Engineer: The target is outer arm dynein light chain 1 from Trifolieae: MSNIIGDLREKAKVRVTGTVTGGTDGSSRVQWYKSYLSTLDENNLAALSTSTAVAKAFRIPPGAIGCYIVAKFTPMSPDGRSGEPTFVISDRTIECREG
The starting nanobody, numbered sequentially along its chain, is: EVQLVESGGGLVQAGDSLRLSCTASGRTSGIALMAWFRQAPGKEREFVSVIELGGGSTDYADSVRGRFSISADSAKNTVYLQMNSLKPEDTAVYYCAVLNYIIQGRYYSEGEYKHWGQGTQVTVSS

Structure prediction before any mutation:
Amino acid sequence: MSNIIGDLREKAKVRVTGTVTGGTDGSSRVQWYKSYLSTLDENNLAALSTSTAVAKAFRIPPGAIGCYIVAKFTPMSPDGRSGEPTFVISDRTIECREG
Amino acid sequence: EVQLVESGGGLVQAGDSLRLSCTASGRTSGIALMAWFRQAPGKEREFVSVIELGGGSTDYADSVRGRFSISADSAKNTVYLQMNSLKPEDTAVYYCAVLNYIIQGRYYSEGEYKHWGQGTQVTVSS
């Protein structure tokens, strides 16, 4: 199952893995967002990153505390054709690293 | 709007097999997960199985693992649930549901799904 791997805390690094691996050879892209909602509403996503390679780890910024994080995975063929994006939403909100 | 239609339910004896189908129609673009839930009389609706359409990854409730198998035919927008070694406790209405995104750790919860089929009755006599 497609998944967000890593600790869901500020300053921790996360990445997308699982069944999205069909495009993980470096041509597929991921962009990270925060959401105040536990469900997907594309109109309420705020970008936390630019579009990057899937293998690049994402460091969760402090601005994501209290939010769910959302990975938008876009499969790409080597010739530049993009497939239908898949969104993965974290199972809980981002916590502070230390109180 | 997406419509989901389940079929294949019926009355069978313990130990028998049944194959359920769920066909999605209408706005099917972007479906990421297709899941089966079931509801026995007097009980809450419970998770049975899920398949991720993009890669074919599957998961099952512990009560059905090893007996039930989920599969998909993406060309037909159809998901199947093969139910083997049926027991009386499998008696329920079986529902198909979809999500257009993947919810890490929460796809077991019925409350996360917005689009449901009408259900198909499965009755297993002893």
């Amino acid at each position: 199952m497609s998944n967000i791997i890593g600790d869901l805390r500020e300053k921790a690094k996360v990445r997308v893995t699982g069944t999205v691996t069909g495009g993980t050879d470096g041509s597929s892209r991921v962009q990270w967002y925060k959401s105040y909602l536990s469900t997907l509403d594309e109109n309420n996503l705020a970008a936390l990153s630019t579009s990057t390679a899937v293998a690049k780890a994402f460091r969760i910024p402090p601005g994501a505390i209290g939010c769910y994080i959302v990975a938008k995975f876009t499969p790409m063929s080597p010739d530049g054709r993009s497939g239908e994006p898949t969104f993965v939403i974290s199972d809980r909100t981002i916590e502070c690293r230390e109180g | 709007e997406v419509q989901l239609v389940e079929s294949g339910g019926g009355l069978v004896q313990a130990g028998d097999s049944l194959r359920l189908s769920c066909t999605a129609s209408g706005r099917t673009s972007g479906i990421a997960l297709m899941a089966w839930f079931r509801q026995a009389p007097g009980k809450e609706r419970e998770f049975v199985s899920v398949i991720e359409l993009g890669g074919g990854s599957t998961d099952y409730a512990d009560s059905v693992r090893g007996r039930f198998s989920i599969s998909a035919d993406s060309a037909k927008n159809t998901v199947y649930l093969q139910m083997n070694s049926l027991k009386p406790e499998d008696t329920a209405v079986y529902y198909c549901a979809v999500l257009n995104y993947i919810i890490q750790g929460r796809y077991y919860s019925e409350g996360e799904y917005k689009h449901w089929g009408q259900g198909t009755q499965v009755t297993v006599s002893s």

Analyst: All structures and binding effects discussed here are computed, not measured.

Engineer: What happens with binder mutations glutamate 52 to asparagine, asparagine 100 to arginine and glutamate 112 to aspartate?

Analyst: The modelled interface deteriorates sharply, with no reliable pose. In the baseline, CDR2's Glu52 hydrogen-bonds to target Ser2 and Thr19, while the two CDR3 positions hardly engage. Shorter, neutral asparagine may not sustain those bonds, but no mutation is isolated.

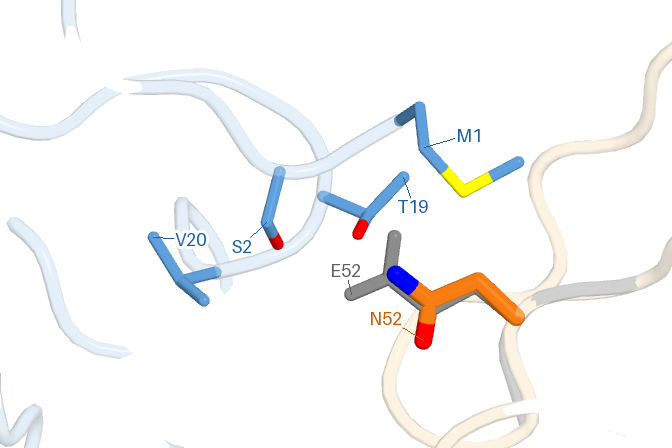
Glutamate 52 to asparagine on the earlier pose near target Met1, Ser2 and Thr19, with the old side chain gray, the new orange and the target blue. These views use one predicted model apiece and draw its polar contacts as dashes; the discussion ignores those that don't recur across predictions.

Engineer: And glutamate 52 to asparagine with isoleucine 102 to leucine and glutamate 112 to threonine?

Analyst: Predicted affinity decreases. Asn52 reaches the backbone of target Thr19 but loses Ser2. In CDR3, Leu102 preserves isoleucine's backbone bonds to target Phe87 and Ile89, while Thr112 makes no lasting contact. Binder Ser57 and Gln104 also lose bonds to the target's N-terminal stretch, suggesting a looser hold there.

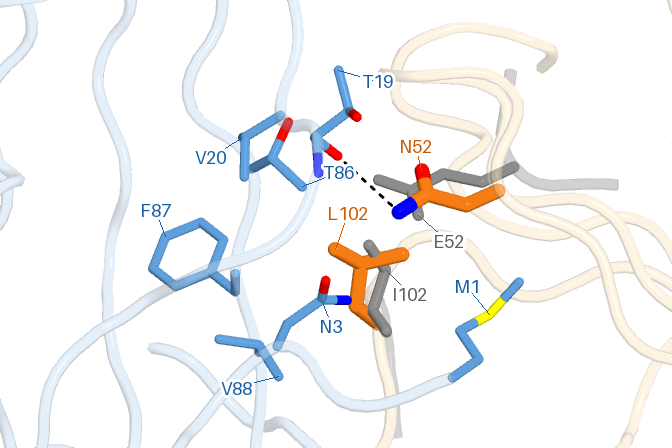
Isoleucine 102 to leucine and glutamate 52 to asparagine, near target Met1, Thr19, Thr86 and Val88.

Engineer: What about glycine 54 to arginine and glycine 111 to serine?

Analyst: The modelled interface improves, and this candidate becomes the baseline. Neither glycine had a steady partner. Arg54 now extends from CDR2 to lie against target Phe73 and Pro75 and hydrogen-bond to Thr86 and the Glu84 backbone, while its own backbone bonds to Thr19. Ser111 stays clear, so arginine's reach is the likelier cause.

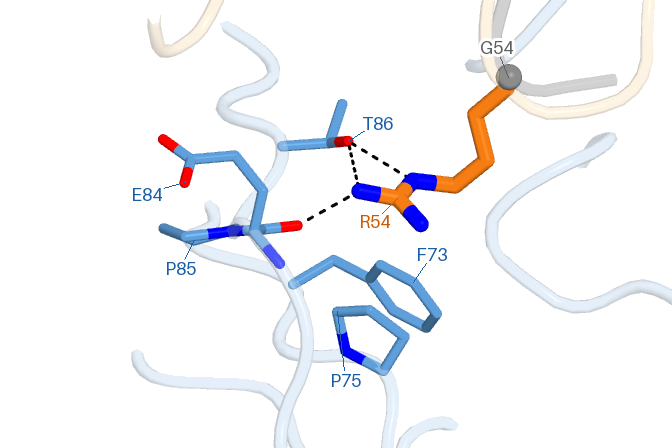
Glycine 54 to arginine, with target Phe73, Pro75, Glu84 and Thr86.

Engineer: Suppose we mutate arginine 54 to glutamate and tyrosine 101 to tryptophan.

Analyst: That is expected to reduce affinity greatly, and no dependable pose emerges. Glutamate puts negative charge near target Glu84. In CDR3, Tyr101 rested against target Thr39, Leu40, Phe87 and Ile89, a mostly hydrophobic patch where tryptophan may be too bulky.

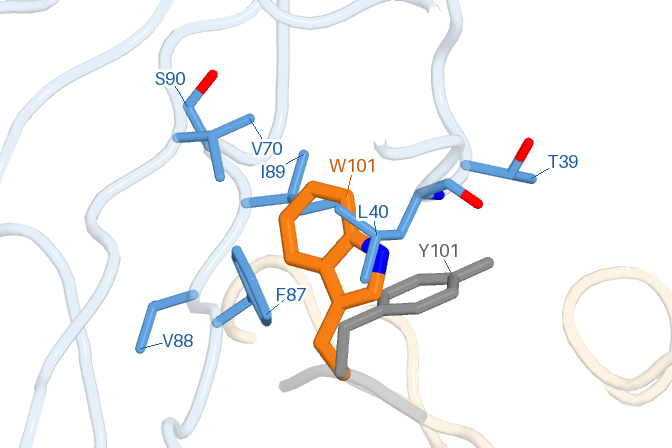
Tyrosine 101 to tryptophan on the earlier pose, with target Thr39, Leu40, Phe87 and Ile89.

Engineer: How do serine 57 to asparagine, isoleucine 103 to proline and tyrosine 107 to lysine fare?

Analyst: Predicted affinity falls, and the pose shifts. Ser57 bonded to the backbone of target Met1 and Tyr107 leaned on that residue; neither replacement holds a contact. Position 103 remains peripheral. Losing these two grips on Met1 may explain the result.

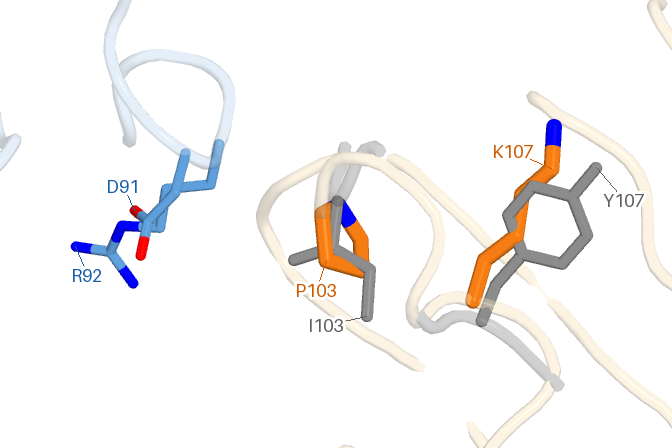
Isoleucine 103 to proline and tyrosine 107 to lysine near target Asp91 and Arg92, with the old binder laid onto the new pose.

Engineer: Take tyrosine 101 to phenylalanine, isoleucine 103 to tryptophan and tyrosine 107 to histidine.

Analyst: The modelled interface deteriorates severely, leaving the pose uncertain. Phe101 drops a hydroxyl, Trp103 adds bulk where isoleucine only grazed target Ile89 and Asp91, and His107 offers target Met1 a smaller, more polar ring. Their effects cannot be separated.

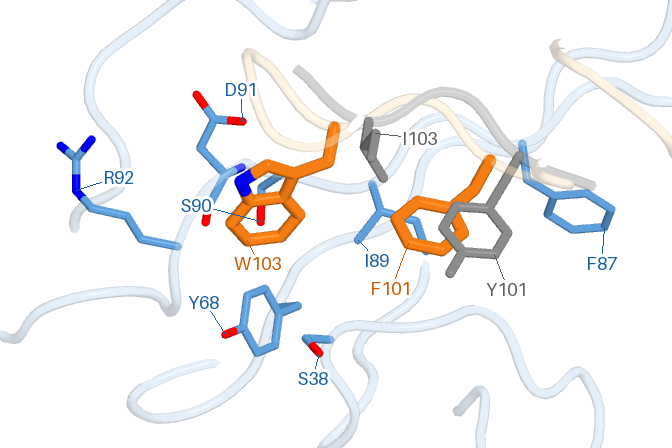
Tyrosine 101 to phenylalanine and isoleucine 103 to tryptophan on the earlier pose, near target Phe87, Ile89 and Asp91.

Engineer: And glycine 30 to proline, glutamate 52 to asparagine and tyrosine 101 to leucine?

Analyst: Predicted affinity drops steeply, without a trustworthy pose. Proline may distort CDR1, where Gly30's backbone bonded to target Glu84. The candidate also gives up Glu52's carboxylate and Tyr101's aromatic ring, both at the interface.

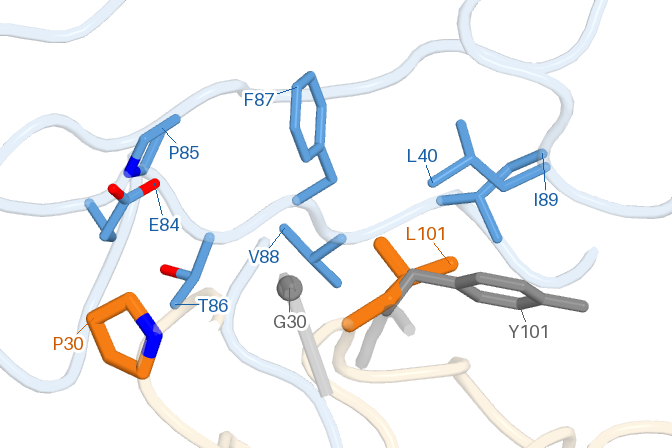
Tyrosine 101 to leucine and glycine 30 to proline, near target Leu40, Glu84, Phe87 and Ile89.

Engineer: What do threonine 58 to valine and isoleucine 102 to tryptophan do?

Analyst: They are expected to reduce affinity. Position 58 only brushes target Met1 either way. Trp102 gains a bond to the backbone of target Ser2 but loses the backbone pairing with Phe87. Despite added packing elsewhere, binder bonds to target Thr19 and Gly30's bond to target Glu84 disappear, so the large ring may displace its neighbours.

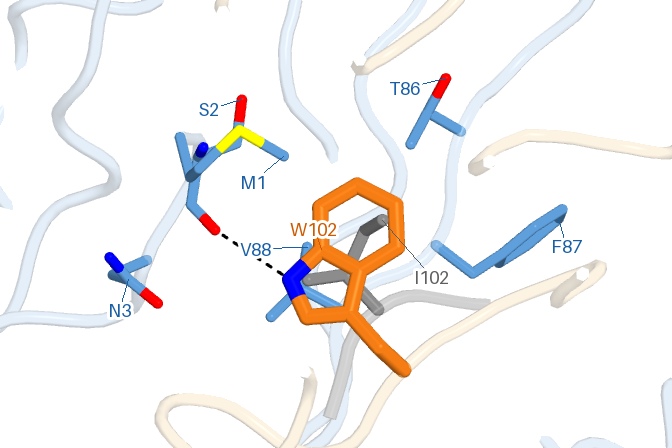
Isoleucine 102 to tryptophan, with target Ser2, Thr86, Phe87 and Val88.

Engineer: Consider glutamate 52 to aspartate, serine 57 to methionine and asparagine 100 to proline.

Analyst: The modelled interface deteriorates greatly, with no credible placement. Aspartate may fall short of target Ser2 and Thr19, methionine lacks the hydroxyl that bonded to target Met1, and proline could bend CDR3 just before Tyr101.

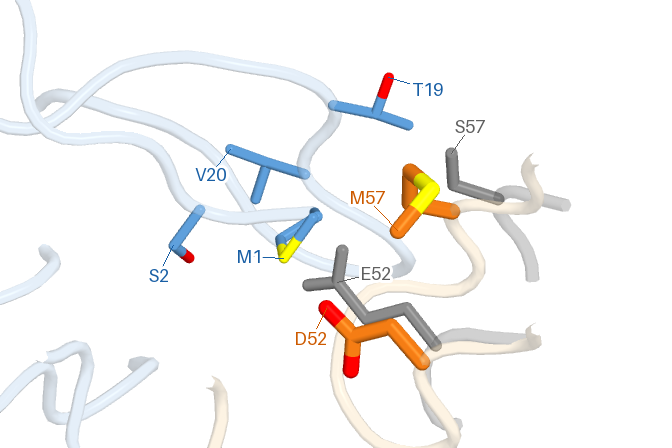
Glutamate 52 to aspartate and serine 57 to methionine, near target Met1, Ser2 and Thr19.

Engineer: How about arginine 54 to asparagine, isoleucine 102 to leucine and glutamine 104 to asparagine?

Analyst: Predicted affinity decreases substantially. Asn54 keeps only its backbone bond to target Thr19, losing Phe73, Pro75, Glu84 and Thr86. Leu102 lets go of target Ser2, while Asn104 trades a bond to target Asn3 for bonds to Ile4 and Ile89. Those gains apparently cannot replace arginine's contacts.

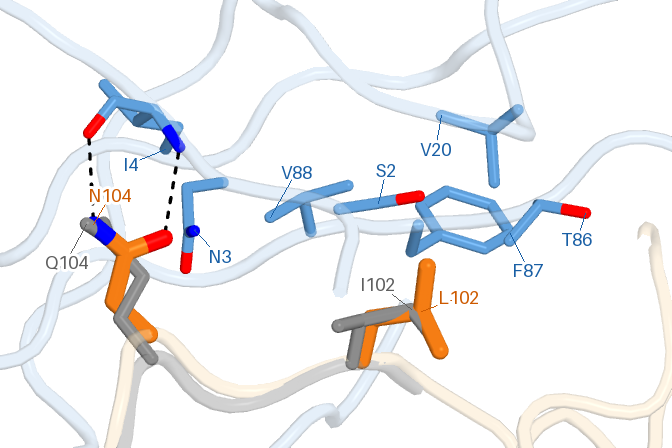
Isoleucine 102 to leucine and glutamine 104 to asparagine, near target Ser2, Asn3, Ile4 and Val88.

Engineer: And glycine 30 to serine, glutamate 52 to asparagine and isoleucine 102 to leucine?

Analyst: This combination is expected to enhance affinity and becomes the baseline. Leu102 swaps target Ser2 for Asn3 and Val20, and binder Gly105 gains a backbone bond to target Asp91. Yet Ser30 loses the bond to target Glu84, Asn52 releases Ser2, and Arg54 leaves Phe73 and Pro75. The contacts don't clearly explain the gain. The same mutations at 52 and 102 appeared in an earlier losing candidate, so context seems to matter.

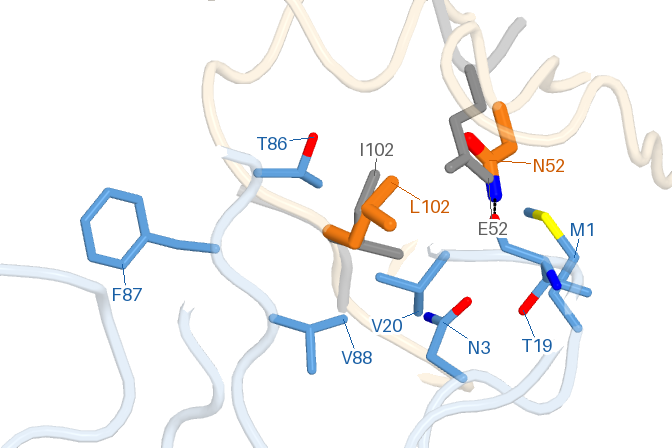
Isoleucine 102 to leucine and glutamate 52 to asparagine, with target Asn3, Thr19, Val20 and Val88.

Engineer: What follows from leucine 33 to isoleucine, asparagine 52 to threonine and lysine 114 to tyrosine?

Analyst: The modelled interface deteriorates. Thr52 still touches target Met1 but loses the backbone bond to Thr19, perhaps for lack of reach. Ile33 loses a faint Met1 contact, and position 114 stays marginal. Arg54 regains target Phe73 and Pro75, but Gln104 loses target Ser2 and its bond to Asp91.

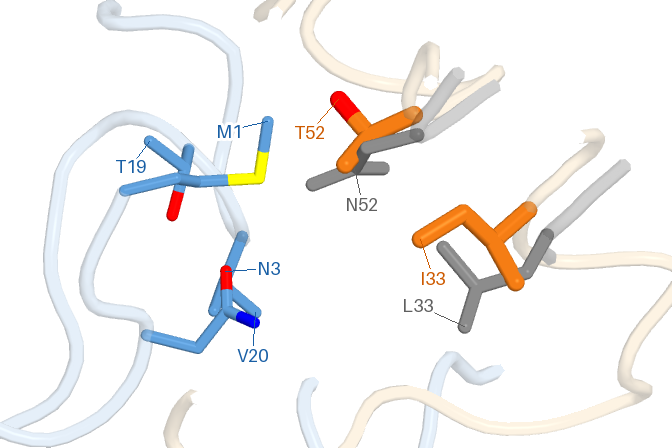
Asparagine 52 to threonine and leucine 33 to isoleucine, near target Met1 and Thr19.

Engineer: What about asparagine 52 to glutamate, leucine 102 to isoleucine and glutamine 104 to proline?

Analyst: Predicted affinity increases, making this the baseline. Glu52 again bonds to target Ser2's side chain and backbone, Ile102 packs against Met1 and Ser2, and Arg54 returns to Phe73 and Pro75. Pro104 exchanges glutamine's hydrogen bonds for packing on target Asn3 and Val88, and may stiffen CDR3. The gain comes despite binder Arg106 losing a salt bridge to target Asp91.

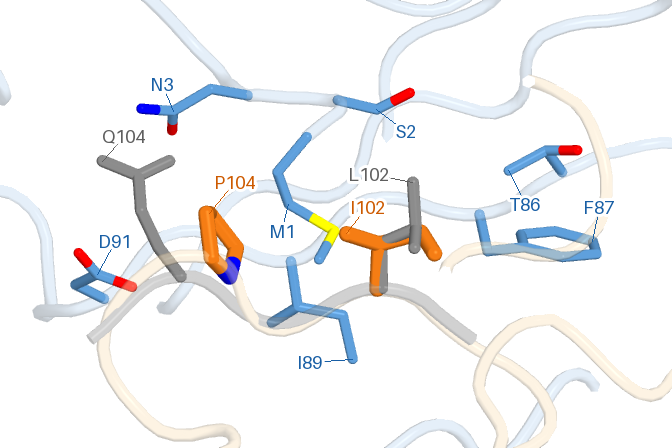
Leucine 102 to isoleucine and glutamine 104 to proline, with target Met1, Ser2, Asn3 and Thr86.

Engineer: Suppose we take arginine 54 to lysine, tyrosine 101 to tryptophan and arginine 106 to tyrosine.

Analyst: A large decrease in affinity is predicted, with the pose unresolved. Lysine keeps the charge but lacks the flat, multiply bonding head that Arg54 offered target Glu84 and Thr86. Trp101 may crowd its patch, and Arg106's bond to the backbone of target Ser38 is at risk.

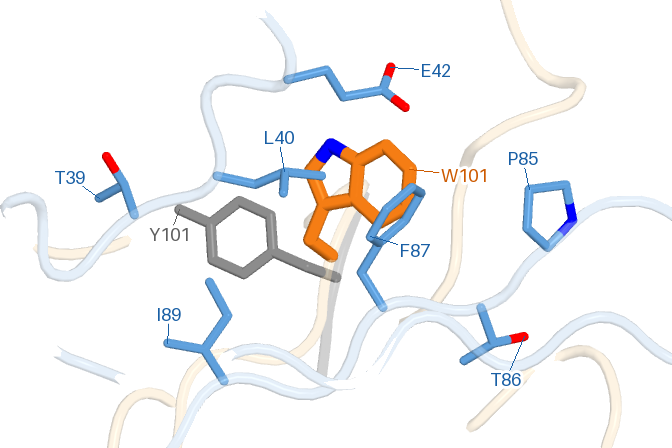
Tyrosine 101 to tryptophan on the earlier pose, near target Thr39, Leu40, Phe87 and Ile89.

Engineer: And glutamate 52 to aspartate with tyrosine 101 to histidine?

Analyst: The modelled interface deteriorates drastically and no convincing pose remains. Aspartate shortens the reach toward target Ser2, while histidine brings polarity to target Leu40, Phe87 and Ile89. Either could be responsible.

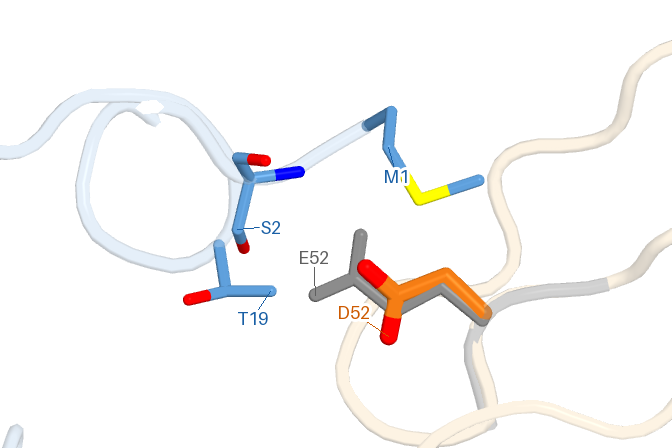
Glutamate 52 to aspartate on the earlier pose, with target Met1, Ser2 and Thr19.

Engineer: How do valine 50 to isoleucine, serine 57 to glutamate and isoleucine 102 to tyrosine compare?

Analyst: They are expected to reduce affinity heavily, and the binder finds no reliable position. All three enlarge side chains around target Met1, which suggests crowding. Glutamate also removes the hydroxyl that bonded to Met1's backbone.

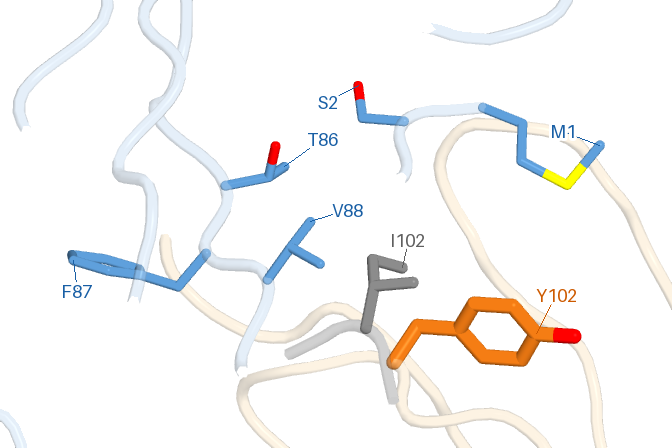
Isoleucine 102 to tyrosine, with target Met1, Ser2, Thr86 and Val88.

Engineer: Which design comes out best, and what does this target want?

Analyst: The best is the baseline with Pro104: EVQLVESGGGLVQAGDSLRLSCTASGRTSSIALMAWFRQAPGKEREFVSVIELRGGSTDYADSVRGRFSISADSAKNTVYLQMNSLKPEDTAVYYCAVLNYIIPGRYYSESEYKHWGQGTQVTVSS

It carries glycine 30 to serine, glycine 54 to arginine, glutamine 104 to proline and glycine 111 to serine. Its predicted affinity is far above the start's, and its interface is confidently modelled.

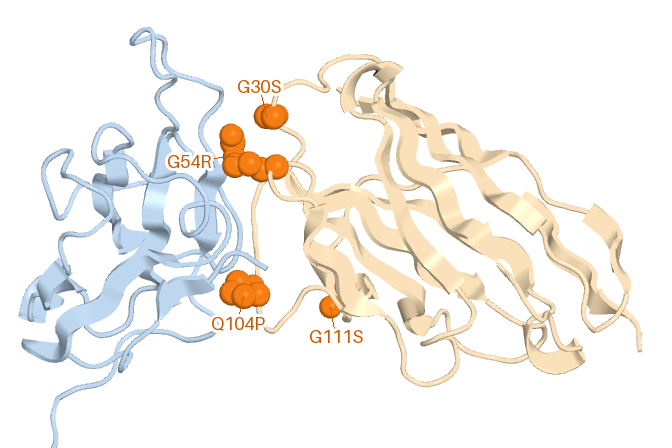
The whole final complex, with the target pale blue, the binder pale orange and side chains that differ from the start as orange spheres.

Analyst: The predictions favor a CDR3 that pairs with the target's strand at Phe87 and Ile89. That means an aliphatic residue at 102, isoleucine or sometimes leucine, beside Tyr101 on the hydrophobic patch, with Pro104 against target Asn3 and Val88. In CDR2, they favor long, bond-donating Arg54 across target Phe73, Pro75, Glu84 and Thr86. Binder Glu52, small polar Ser57 and aromatic Tyr107 hold target Met1 and Ser2, though Asn52 serves in one context.

They disfavor aromatic bulk at 102, aspartate at 52, larger residues at 57, and replacing Arg54 or Tyr101. Every candidate lacking Tyr101 loses its reliable pose, but mutations always come in groups, so each single-position preference remains an inference.